The site in question on maize PYRD, a chloroplast enzyme of riboflavin biosynthesis, poses a mixed chemical problem. Its helices, strands and loops set hydrophobic side chains among charges, amides and exposed backbone, so a nanobody has to cover the greasy parts while making up for the water it strips from the polar ones. All the structures and binding effects that follow are computed, and none has been measured.

The target sequence: PRLAAGALSGRCQAQAAGDLDDAHYMRRCVELARKAAGHTSPNPMVGCVIVRDGRVVGEGFHPKAGQPHAEVFALRDAGNLAENATAYVSLEPCNHYGRTPPCTEALINAKVKEVVVGMTDPNPIVASKGIEKLQGAGISVRVGVEEALCRKLNEAYIHRMLTGKAFATLRATLSMNGIITNQIGKGADQSGGYYSQLMKEYDGVIISSDLAKMSALPLSREAGTNQPLCIIIAQGESSRLHIPSLSQEHASRAIVLADSPVTVEPAGVEVAVFRQIDLESILQLLAQRGLCSVLVDFREAGESFASLLNDFQEDKLVQKVVVEVLPFWLASDGLSNLAFGGSQSFPLKNLELRDVNGSVLLEGYV

The starting nanobody: EVQLVESGGGLVQPGRSLTLSCAASGFTFSEYNMAWYRQAPGKQRELVAVNNKGSFSYADSVKGRFTISRDNAKNSIYLQMNSLRPEDTALYYCAVKGYEITGTKYKYLDYWGQGTQVTVSS

Folding the sequences together gives this model.
């Protein structure tokens, strides 16, 4: 047994090895699902792996809204080998008729023996209905393999389902000595960099009008990416706003939310005027427009933009914080930081860190 | 309309060889896994050999004796059966099973041929 890692001749002992295999296959489902990052909103990202006799015989993922679900692609891939196989899926198969037949019927028709589910559907109206349908057809179902990973994969979808609001992340950059800076780490906005990846993963990015006037609008440099909607906050702005990096051809990439009428250059950029701009109203508007996730990119922010973030923890407006710490010690002739986040201290949860090209990227949940 | 037509069966002595053929039409042949099944008298239909996108699998009882192959230009698959035994006596079927996806729609395929009889007896 200790020397039998390469020779698992003890199939009577395979239950523990099967548990490790379950995690392996479910992690593969998550990897597959991520291939559609930025393309499935408002649908969740889902992956499916079909296993027969210890071998992967089919794989699939949901490529974008309106397309078949992951299970169908995986079953097509497996073909004749799906019968009596185990299907691993990161999210509970759907069991309702809509634009296409439900995935539970697809699995039943293929005569899979067993389905292993990463997480149940977060929508309480339909939760467990897919599992019950499969069990009713005589298919064995196991639930909860790599559940935390599967939930993190679709945290924005889950948040939207449970609250009706967009999932919001605050991104900021600090120097090593704690000064908020407008820089992004070297390479972060290039292909493969964390900032480019964030722009791929979020439906929208909220920026200040100062940033829009001074810099190129945020975008992802990942291949084949749907770009996020740029939401430009114009508070106390003059009657004109010029966005030099945006061509009229691409005006639909941006929307301006303003507290008074403003003429935007280039023509064709949507402008919405509010008597009072606050983060809750912004998030509600964006959810109504179908955005499931938004990133607040805290750069070139004056006091008006920073004030949007007052009390974000108490009001549950932001769920996640991403901070890049740059390897610089900035000179200061006084306290130059803008304070945001309200009047109370609170710990972040589930803190993670990683090295990103000489900077440290910190991530935590509110 | 999907059609699968098997041929090449017959009566042979133990130890001899046969080649079965299956001609297919009505679908994009090259995109689907094709399989041979058999049904012996009084038994349930069982999978014999499968060609899964350039990979192949065989039932344990036929490994080393049977070889599946395909010719996409002729929309055909073949089963080369060597060292035949009396227990290989069965009606042999060609089949395609799985999903066809067209745009946003999908359809389950579960098509079988009429079968061709292989009888191995002295």
């Amino acid at each position: 047994p200790r020397l039998a890692a390469g020779a698992l001749s003890g199939r009577c002992q395979a239950q523990a090895a099967g548990d490790l295999d379950d995690a392996h296959y479910m992690r593969r489902c998550v990897e597959l699902a991520r291939k559609a990052a930025g393309h499935t909103s408002p649908n969740p990202m889902v992956g499916c792996v079909i296993v027969r006799d210890g071998r992967v015989v089919g794989e699939g993922f949901h490529p974008k809204a309106g397309q078949p679900h992951a299970e169908v692609f995986a079953l097509r891939d497996a073909g004749n080998l799906a019968e009596n196989a185990t299907a691993y899926v990161s999210l509970e198969p759907c069991n309702h008729y809509g634009r296409t037949p439900p995935c539970t019927e697809a699995l039943i028709n293929a005569k899979v023996k067993e389905v292993v589910v990463g997480m149940t559907d977060p929508n309480p109206i339909v939760a467990s209905k897919g599992i019950e349908k499969l069990q009713g057809a005589g298919i064995s179902v196991r639930v909860g393999v790599e559940e935390a990973l599967c939930r993190k994969l679709n945290e924005a979808y889950i948040h939207r389902m449970l609250t009706g609001k967009a999932f919001a992340t605050l991104r900021a950059t600090l120097s090593m000595n704690g000064i908020i800076t407008n820089q992004i780490g070297k390479g972060a906005d290039q292909s493969g960099g964390y900032y480019s990846q964030l722009m791929k993963e979020y439906d929208g990015v909220i920026i200040s009008s100062d940033l829009a006037k001074m810099s190129a609008l945020p975008l992802s440099r990942e291949a084949g990416t749907n770009q996020p909607l740029c939401i430009i906050i114009a508070q106390g702005e003059s009657s004109r706003l010029h966005i030099p990096s945006l061509s009229q051809e691409h005006a639909s990439r941006a929307i301006v939310l303003a507290d008074s009428p403003v003429t935007v250059e280039p023509a064709g950029v949507e402008v919405a005027v509010f008597r009072q701009i606050d983060l809750e109203s912004i998030l509600q508007l964006l959810a109504q427009r179908g955005l499931c996730s938004v990133l607040v990119d805290f750069r070139e922010a004056g006091e008006s933009f920073a004030s949007l973030l007052n009390d974000f923890q108490e009001d549950k407006l932001v769920q996640k914080v991403v901070v890049e710490v740059l390897p610089f010690w900035l000179a200061s002739d006084g306290l130059s930081n803008l304070a945001f986040g309200g009047s109370q201290s609170f710990p972040l949860k589930n803190l993670e860190l990683r090295d990103v090209n000489g900077s440290v990227l910190l991530e935590g949940y509110v | 309309e999907v059609q699968l037509v098997e041929s090449g069966g017959g009566l042979v002595q133990p130890g001899r060889s046969l080649t079965l053929s299956c001609a297919a039409s009505g679908f994009t042949f090259s995109e689907y896994n094709m399989a041979w099944y058999r049904q012996a008298p009084g038994k349930q239909r069982e999978l014999v050999a499968v060609n899964n996108k350039g990979s192949f699998s065989y039932a344990d009882s036929v490994k080393g004796r049977f070889t599946i192959s395909r010719d996409n230009a002729k929309n055909s698959i073949y089963l080369q059966m060597n060292s035949l035994r009396p227990e290989d006596t069965a009606l042999y079927y060609c089949a395609v099973k799985g999903y066809e996806i067209t745009g946003t729609k999908y359809k389950y395929l579960d098509y079988w041929g009429q079968g061709t009889q292989v009888t191995v007896s002295s």

Numbering runs sequentially along each chain, without an antibody scheme. At the start, CDR3 lays Y99, I101 and Y106 around target V72, with Y108 against target N109. CDR2 puts V50 and N52 on target L81, while binder N33, A35, Y37 and K97 gather around target N80. This design is the initial running best, and each mutant is made from, and compared with, the running best of the moment.

The first mutant combines N33S in CDR1 with Y108N in CDR3 and is predicted to bind much more weakly. Binder N33 normally hydrogen-bonds to the backbone of target D77 and A78, and Y108 lies against target N109 and A110, bonding to the backbone of the former. The mutant has no reliable docked position, so there are no new contacts to read and no way here to divide the blame.

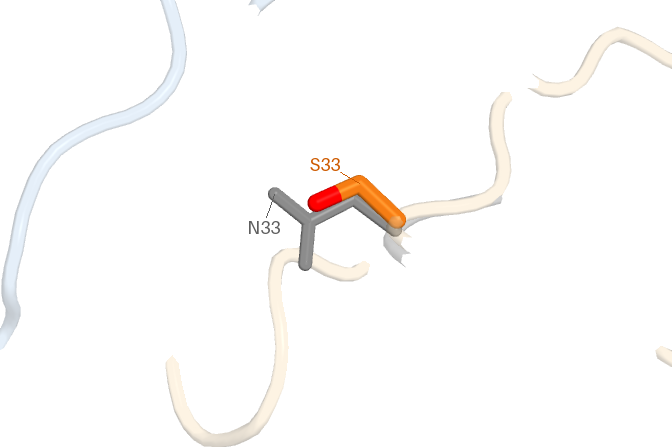
N33S with the old binder overlaid on the new pose and no target residue near enough to draw; close-ups show old side chains in gray, new ones in orange and target residues in blue. Throughout, dashed lines are the polar contacts of just the one model drawn; some don't hold up in repeat predictions, and the text doesn't count them.

Pairing N33G with V50L in CDR2 is computed to be strongly unfavorable. Glycine removes the amide that reaches the target backbone, and leucine adds bulk where valine meets target L81. Either could matter, but the complex is too uncertain to say which.

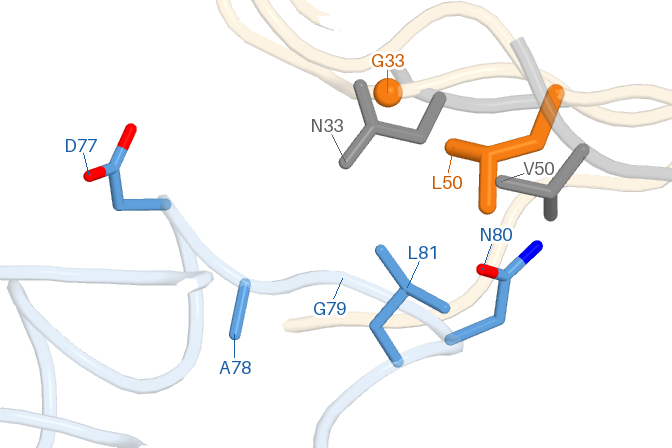
N33G and V50L, with target residues D77 through L81.

N33S together with V50A is predicted to bind more tightly, and this mutant becomes the running best. Binder S33 gives up the bonds to target D77 and A78, keeps its backbone bond to target N80 and also engages that residue with its hydroxyl. Binder A50 still touches target L81, now joined by binder S57, and binder N52 gains bonds to the backbone of target V57 and D77. The smaller side chains may let CDR2 settle closer, though the credit belongs to the pair.

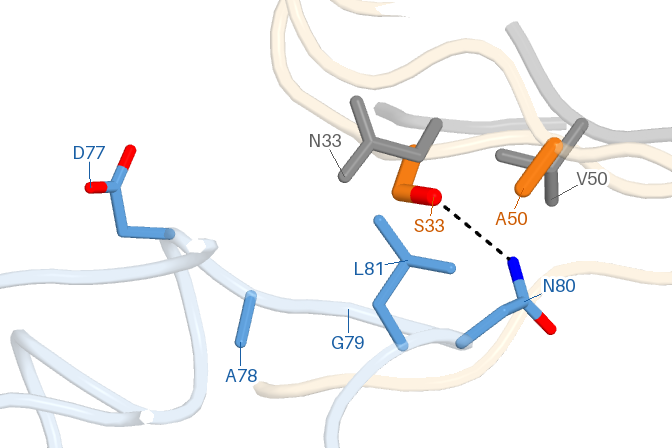
N33S and V50A, with target residues D77 through L81.

The CDR3 substitutions V96M and I101D underperform badly in silico. Binder V96 only grazes target N80, whereas I101 rests on target V72, F73 and R76. No trustworthy pose emerges, but a carboxylate on that largely hydrophobic patch is a plausible cause, with a contribution from methionine not excluded.

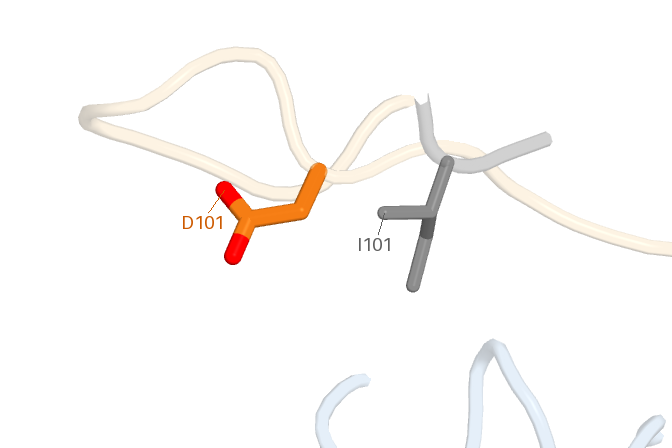
I101D with the old binder overlaid on the new pose; no target residue is near enough to draw.

With S33G and A50V, the nanobody is predicted to bind far more weakly. It loses the hydroxyl that bonds to target N80, regains the larger side chain at target L81, and cannot be placed with confidence. Since this sequence differs from the start only by glycine at 33, that position probably needs a side chain.

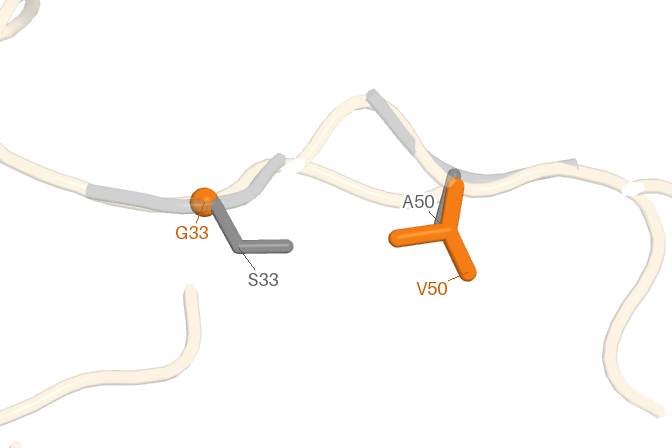
S33G and A50V with the old binder overlaid on the new pose; no target residue lies within drawing range.

Combining V96I, I101Y and Y106F in CDR3 is computed to be highly unfavorable. In the running best, binder Y106 lies across target P68, V72, T100 and P101 and hydrogen-bonds to the P101 backbone. Phenylalanine lacks the hydroxyl for that bond, and tyrosine at binder 101 may be too large for the isoleucine's place. Without a dependable pose, both explanations remain conjecture.

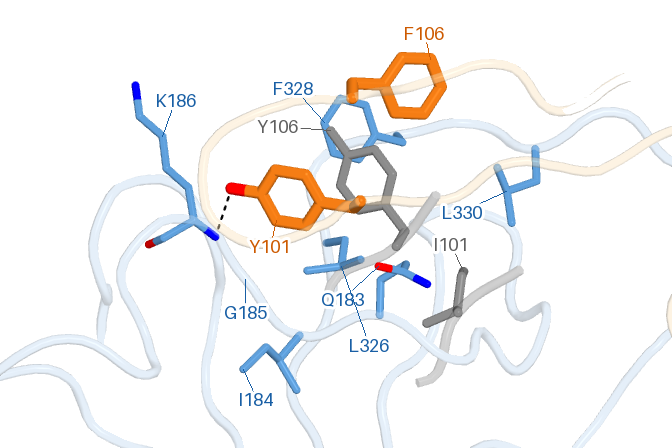
I101Y and Y106F with the old binder overlaid on the new pose, alongside target Q183 through K186, F328 and neighbors.

The mutant carrying F56T and S57L in CDR2, plus V96L, outperforms the running best in silico, and all three substitutions are carried forward. Where binder F56 only brushes target R55, T56 makes a backbone hydrogen bond to it. Binder L57 spans target R52 and L81, where serine reaches L81 alone, and L96 stays as peripheral as valine. Elsewhere, binder Y37 gains a bond to target E83 and binder N52 meets target L81, although binder S33 loses its backbone bond and binder K97 comes near the like charge of target K111. The contacts suggest CDR2 as the source of the gain, but no substitution is isolated.

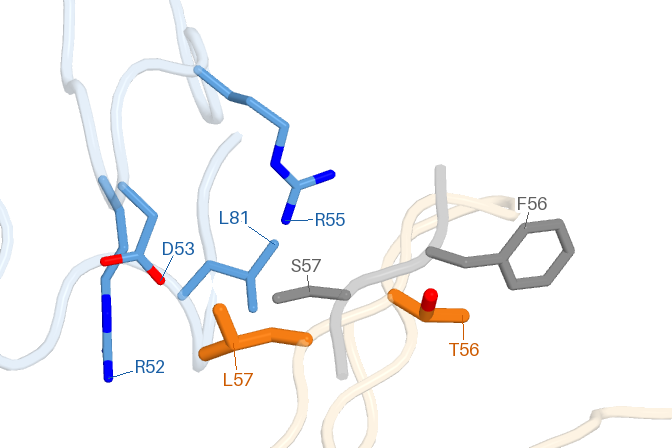
F56T and S57L, with target R52, D53, R55 and L81.

S33V, with the reversions T56F and L57S, is predicted to bind much more weakly. Valine cannot reproduce the serine hydroxyl's bonding to target N80, and the reversions remove the residues that engage target R55 and R52. The docking is unreliable, so these losses are inferred from the running best.

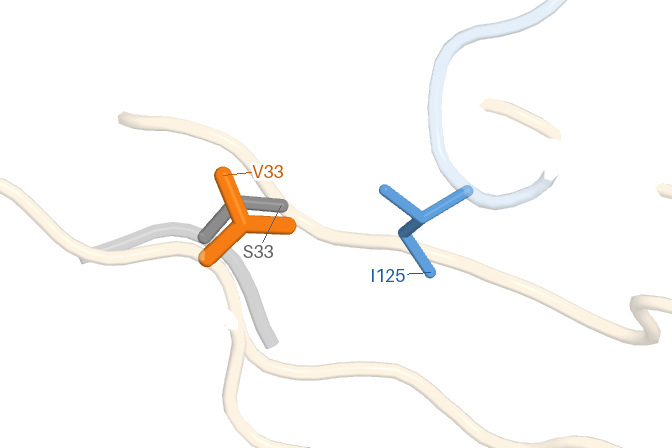
S33V with the old binder overlaid on the new pose, alongside target I125.

N52D, alone in CDR2, is computed to be strongly unfavorable. Binder N52 bonds to the backbone of target D77 and leans on target L81. Aspartate has almost the same shape, but its side chain cannot donate a hydrogen bond, and it brings negative charge toward an acidic residue. That probably explains why no convincing complex is found.

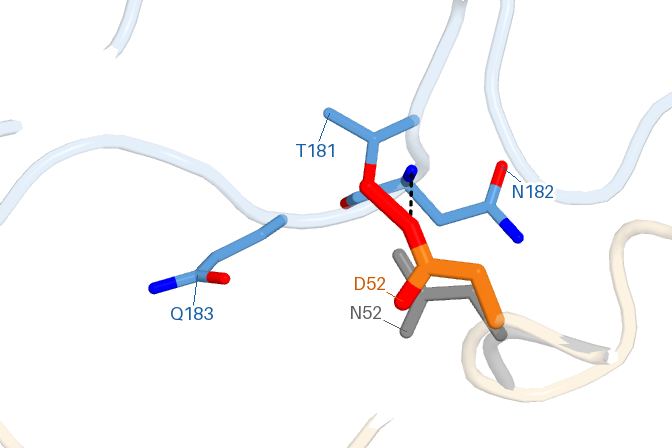
N52D with the old binder overlaid on the new pose, alongside target T181, N182 and Q183.

The neighboring substitution N51V is predicted to bind more tightly and joins the running best. The asparagine has no steady target contact, the valine barely reaches target L81, and the salt bridge from binder K53 to target D77 disappears. The contacts do not explain this gain, though valine might support the shape of CDR2 from within.

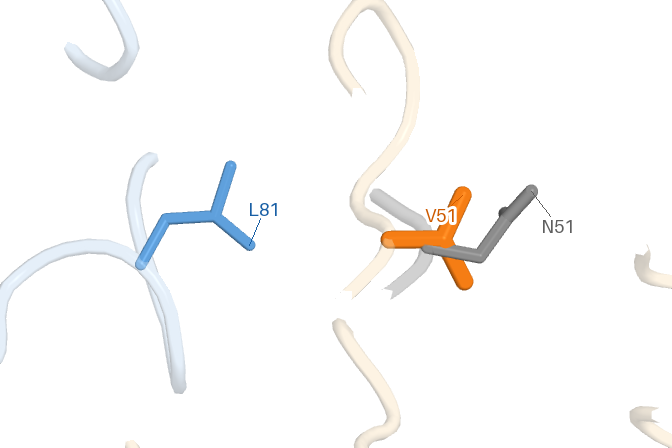
N51V, with target L81.

A35N in CDR1 underperforms by a wide margin in silico. Alanine simply rests against target N80, while asparagine hydrogen-bonds to it. Binder Y37 switches from target E83 to N80, and binder E31 and Y32 pick up target R76. However, binder S33 loses its hydrogen bonds to target N80, which suggests that the larger neighbor disturbs a better arrangement.

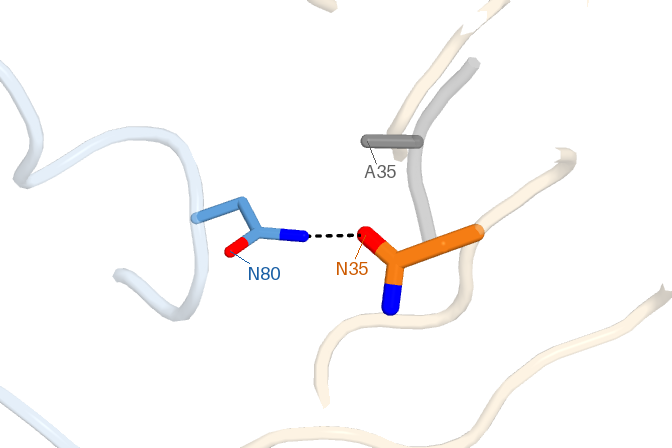
A35N, with target N80.

A35S, at the same position, is predicted to bind far more weakly. Serine also bonds to target N80, and the Y37 switch and E31 salt bridge recur on the binder. Again binder S33 suffers, losing its contact with target G79 and its bond to the target N80 side chain. A polar group at 35 seems to compete with S33, so an added hydrogen bond need not be a net gain.

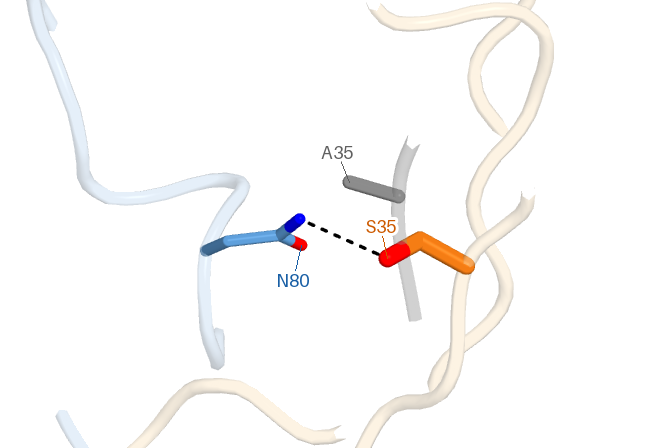
A35S, with target N80.

The single substitution S33H is computed to be very unfavorable. Histidine reaches target D77 and G79, bonding to the D77 backbone, but holds target N80 only through its own main chain. Binder N52 meanwhile loses its bond to that D77 backbone, and binder Y37 lets go of target E83. The ring appears to displace a useful neighbor while abandoning the serine's job.

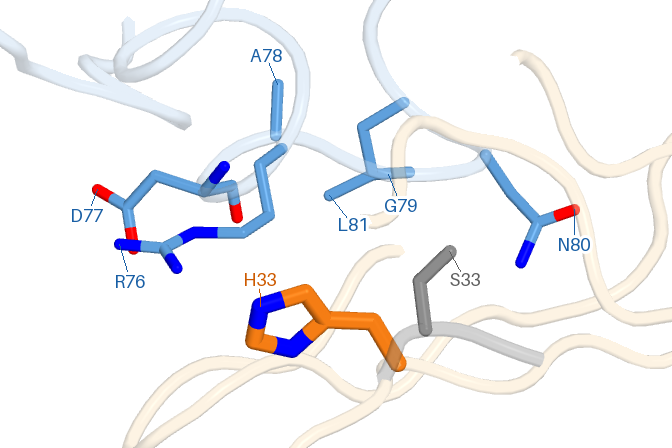
S33H, with target residues R76 through L81.

A35G slightly outperforms the running best in silico and is kept. Without the methyl group, position 35 hardly touches target N80, but the backbones of binder M34 and A95 now bond to that residue, as does binder Y37. The likely reading is that the target asparagine has room to sit deeper. Binder Y37 and K97 both lose their links to target E83, which may be why the gain is small.

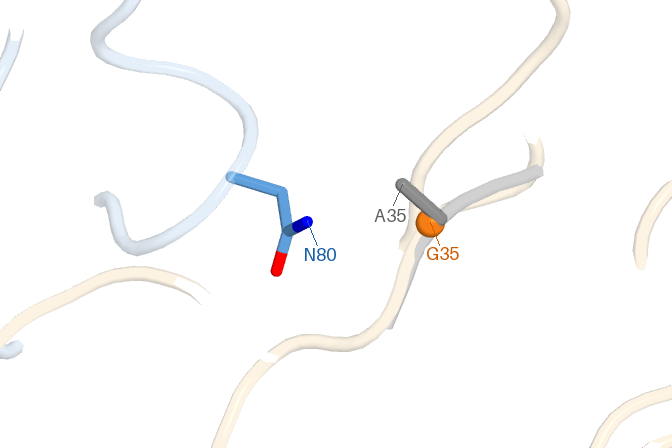
A35G, with target N80.

S33Y, combined with K97R and G103Q in CDR3, is predicted to bind much more weakly. Tyrosine lies against target D77 and keeps only a main-chain bond to target N80. Arginine preserves the lysine's contacts and forms a salt bridge with target E83, but sits near target K111, while glutamine, like glycine, merely skims target Q67 and P68. Binder M34 loses its bond to target N80, and binder N52 its bonds to target D77 and A78. The resemblance to S33H points to the ring at 33, without clearing the other substitutions.

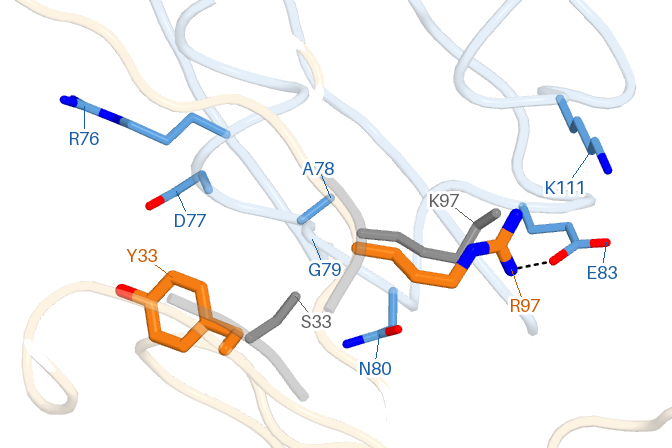
S33Y and K97R, with target R76 through N80, E83 and K111.

The best design overall is therefore the A35G mutant, which also carries N33S, V50A, N51V, F56T, S57L and V96L. It is predicted to bind far more tightly than the start, with a confidently modelled interface.

Its sequence: EVQLVESGGGLVQPGRSLTLSCAASGFTFSEYSMGWYRQAPGKQRELVAAVNKGSTLYADSVKGRFTISRDNAKNSIYLQMNSLRPEDTALYYCALKGYEITGTKYKYLDYWGQGTQVTVSS

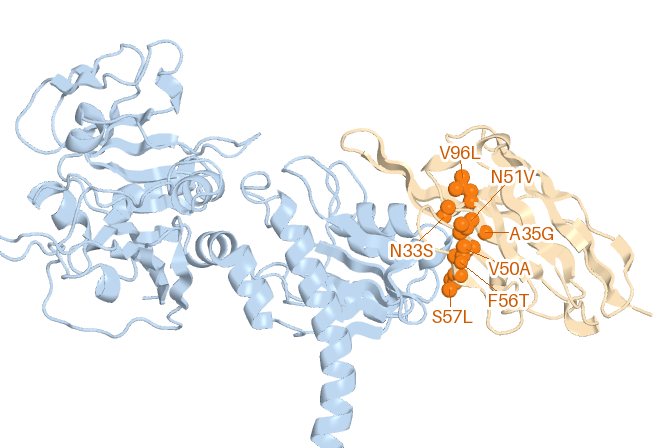
The whole final complex, with the target pale blue, the binder pale orange and side chains that differ from the start as orange spheres.

The predictions favor a binder that makes room for target N80 and surrounds it with hydrogen bonds. That means serine at binder 33, glycine or, nearly as well, alanine at 35, and support from Y37 and the backbones of M34, A95 and K97. Around target L81 they favor a neutral hydrogen-bond donor at binder 52 and valine at 51. A small A50, along with T56 and a hydrophobic L57 reaching toward the target's strands, also belongs to the favored design, although these improve it only as parts of combinations.

In CDR3, binder Y99, I101 and Y106 cover the hydrophobic surface around target V72, and Y108 holds target N109. These look worth preserving, with the caveat that none is changed alone. The predictions most clearly disfavor a bulky ring at binder 33, a polar side chain at 35 and a negative charge at 52.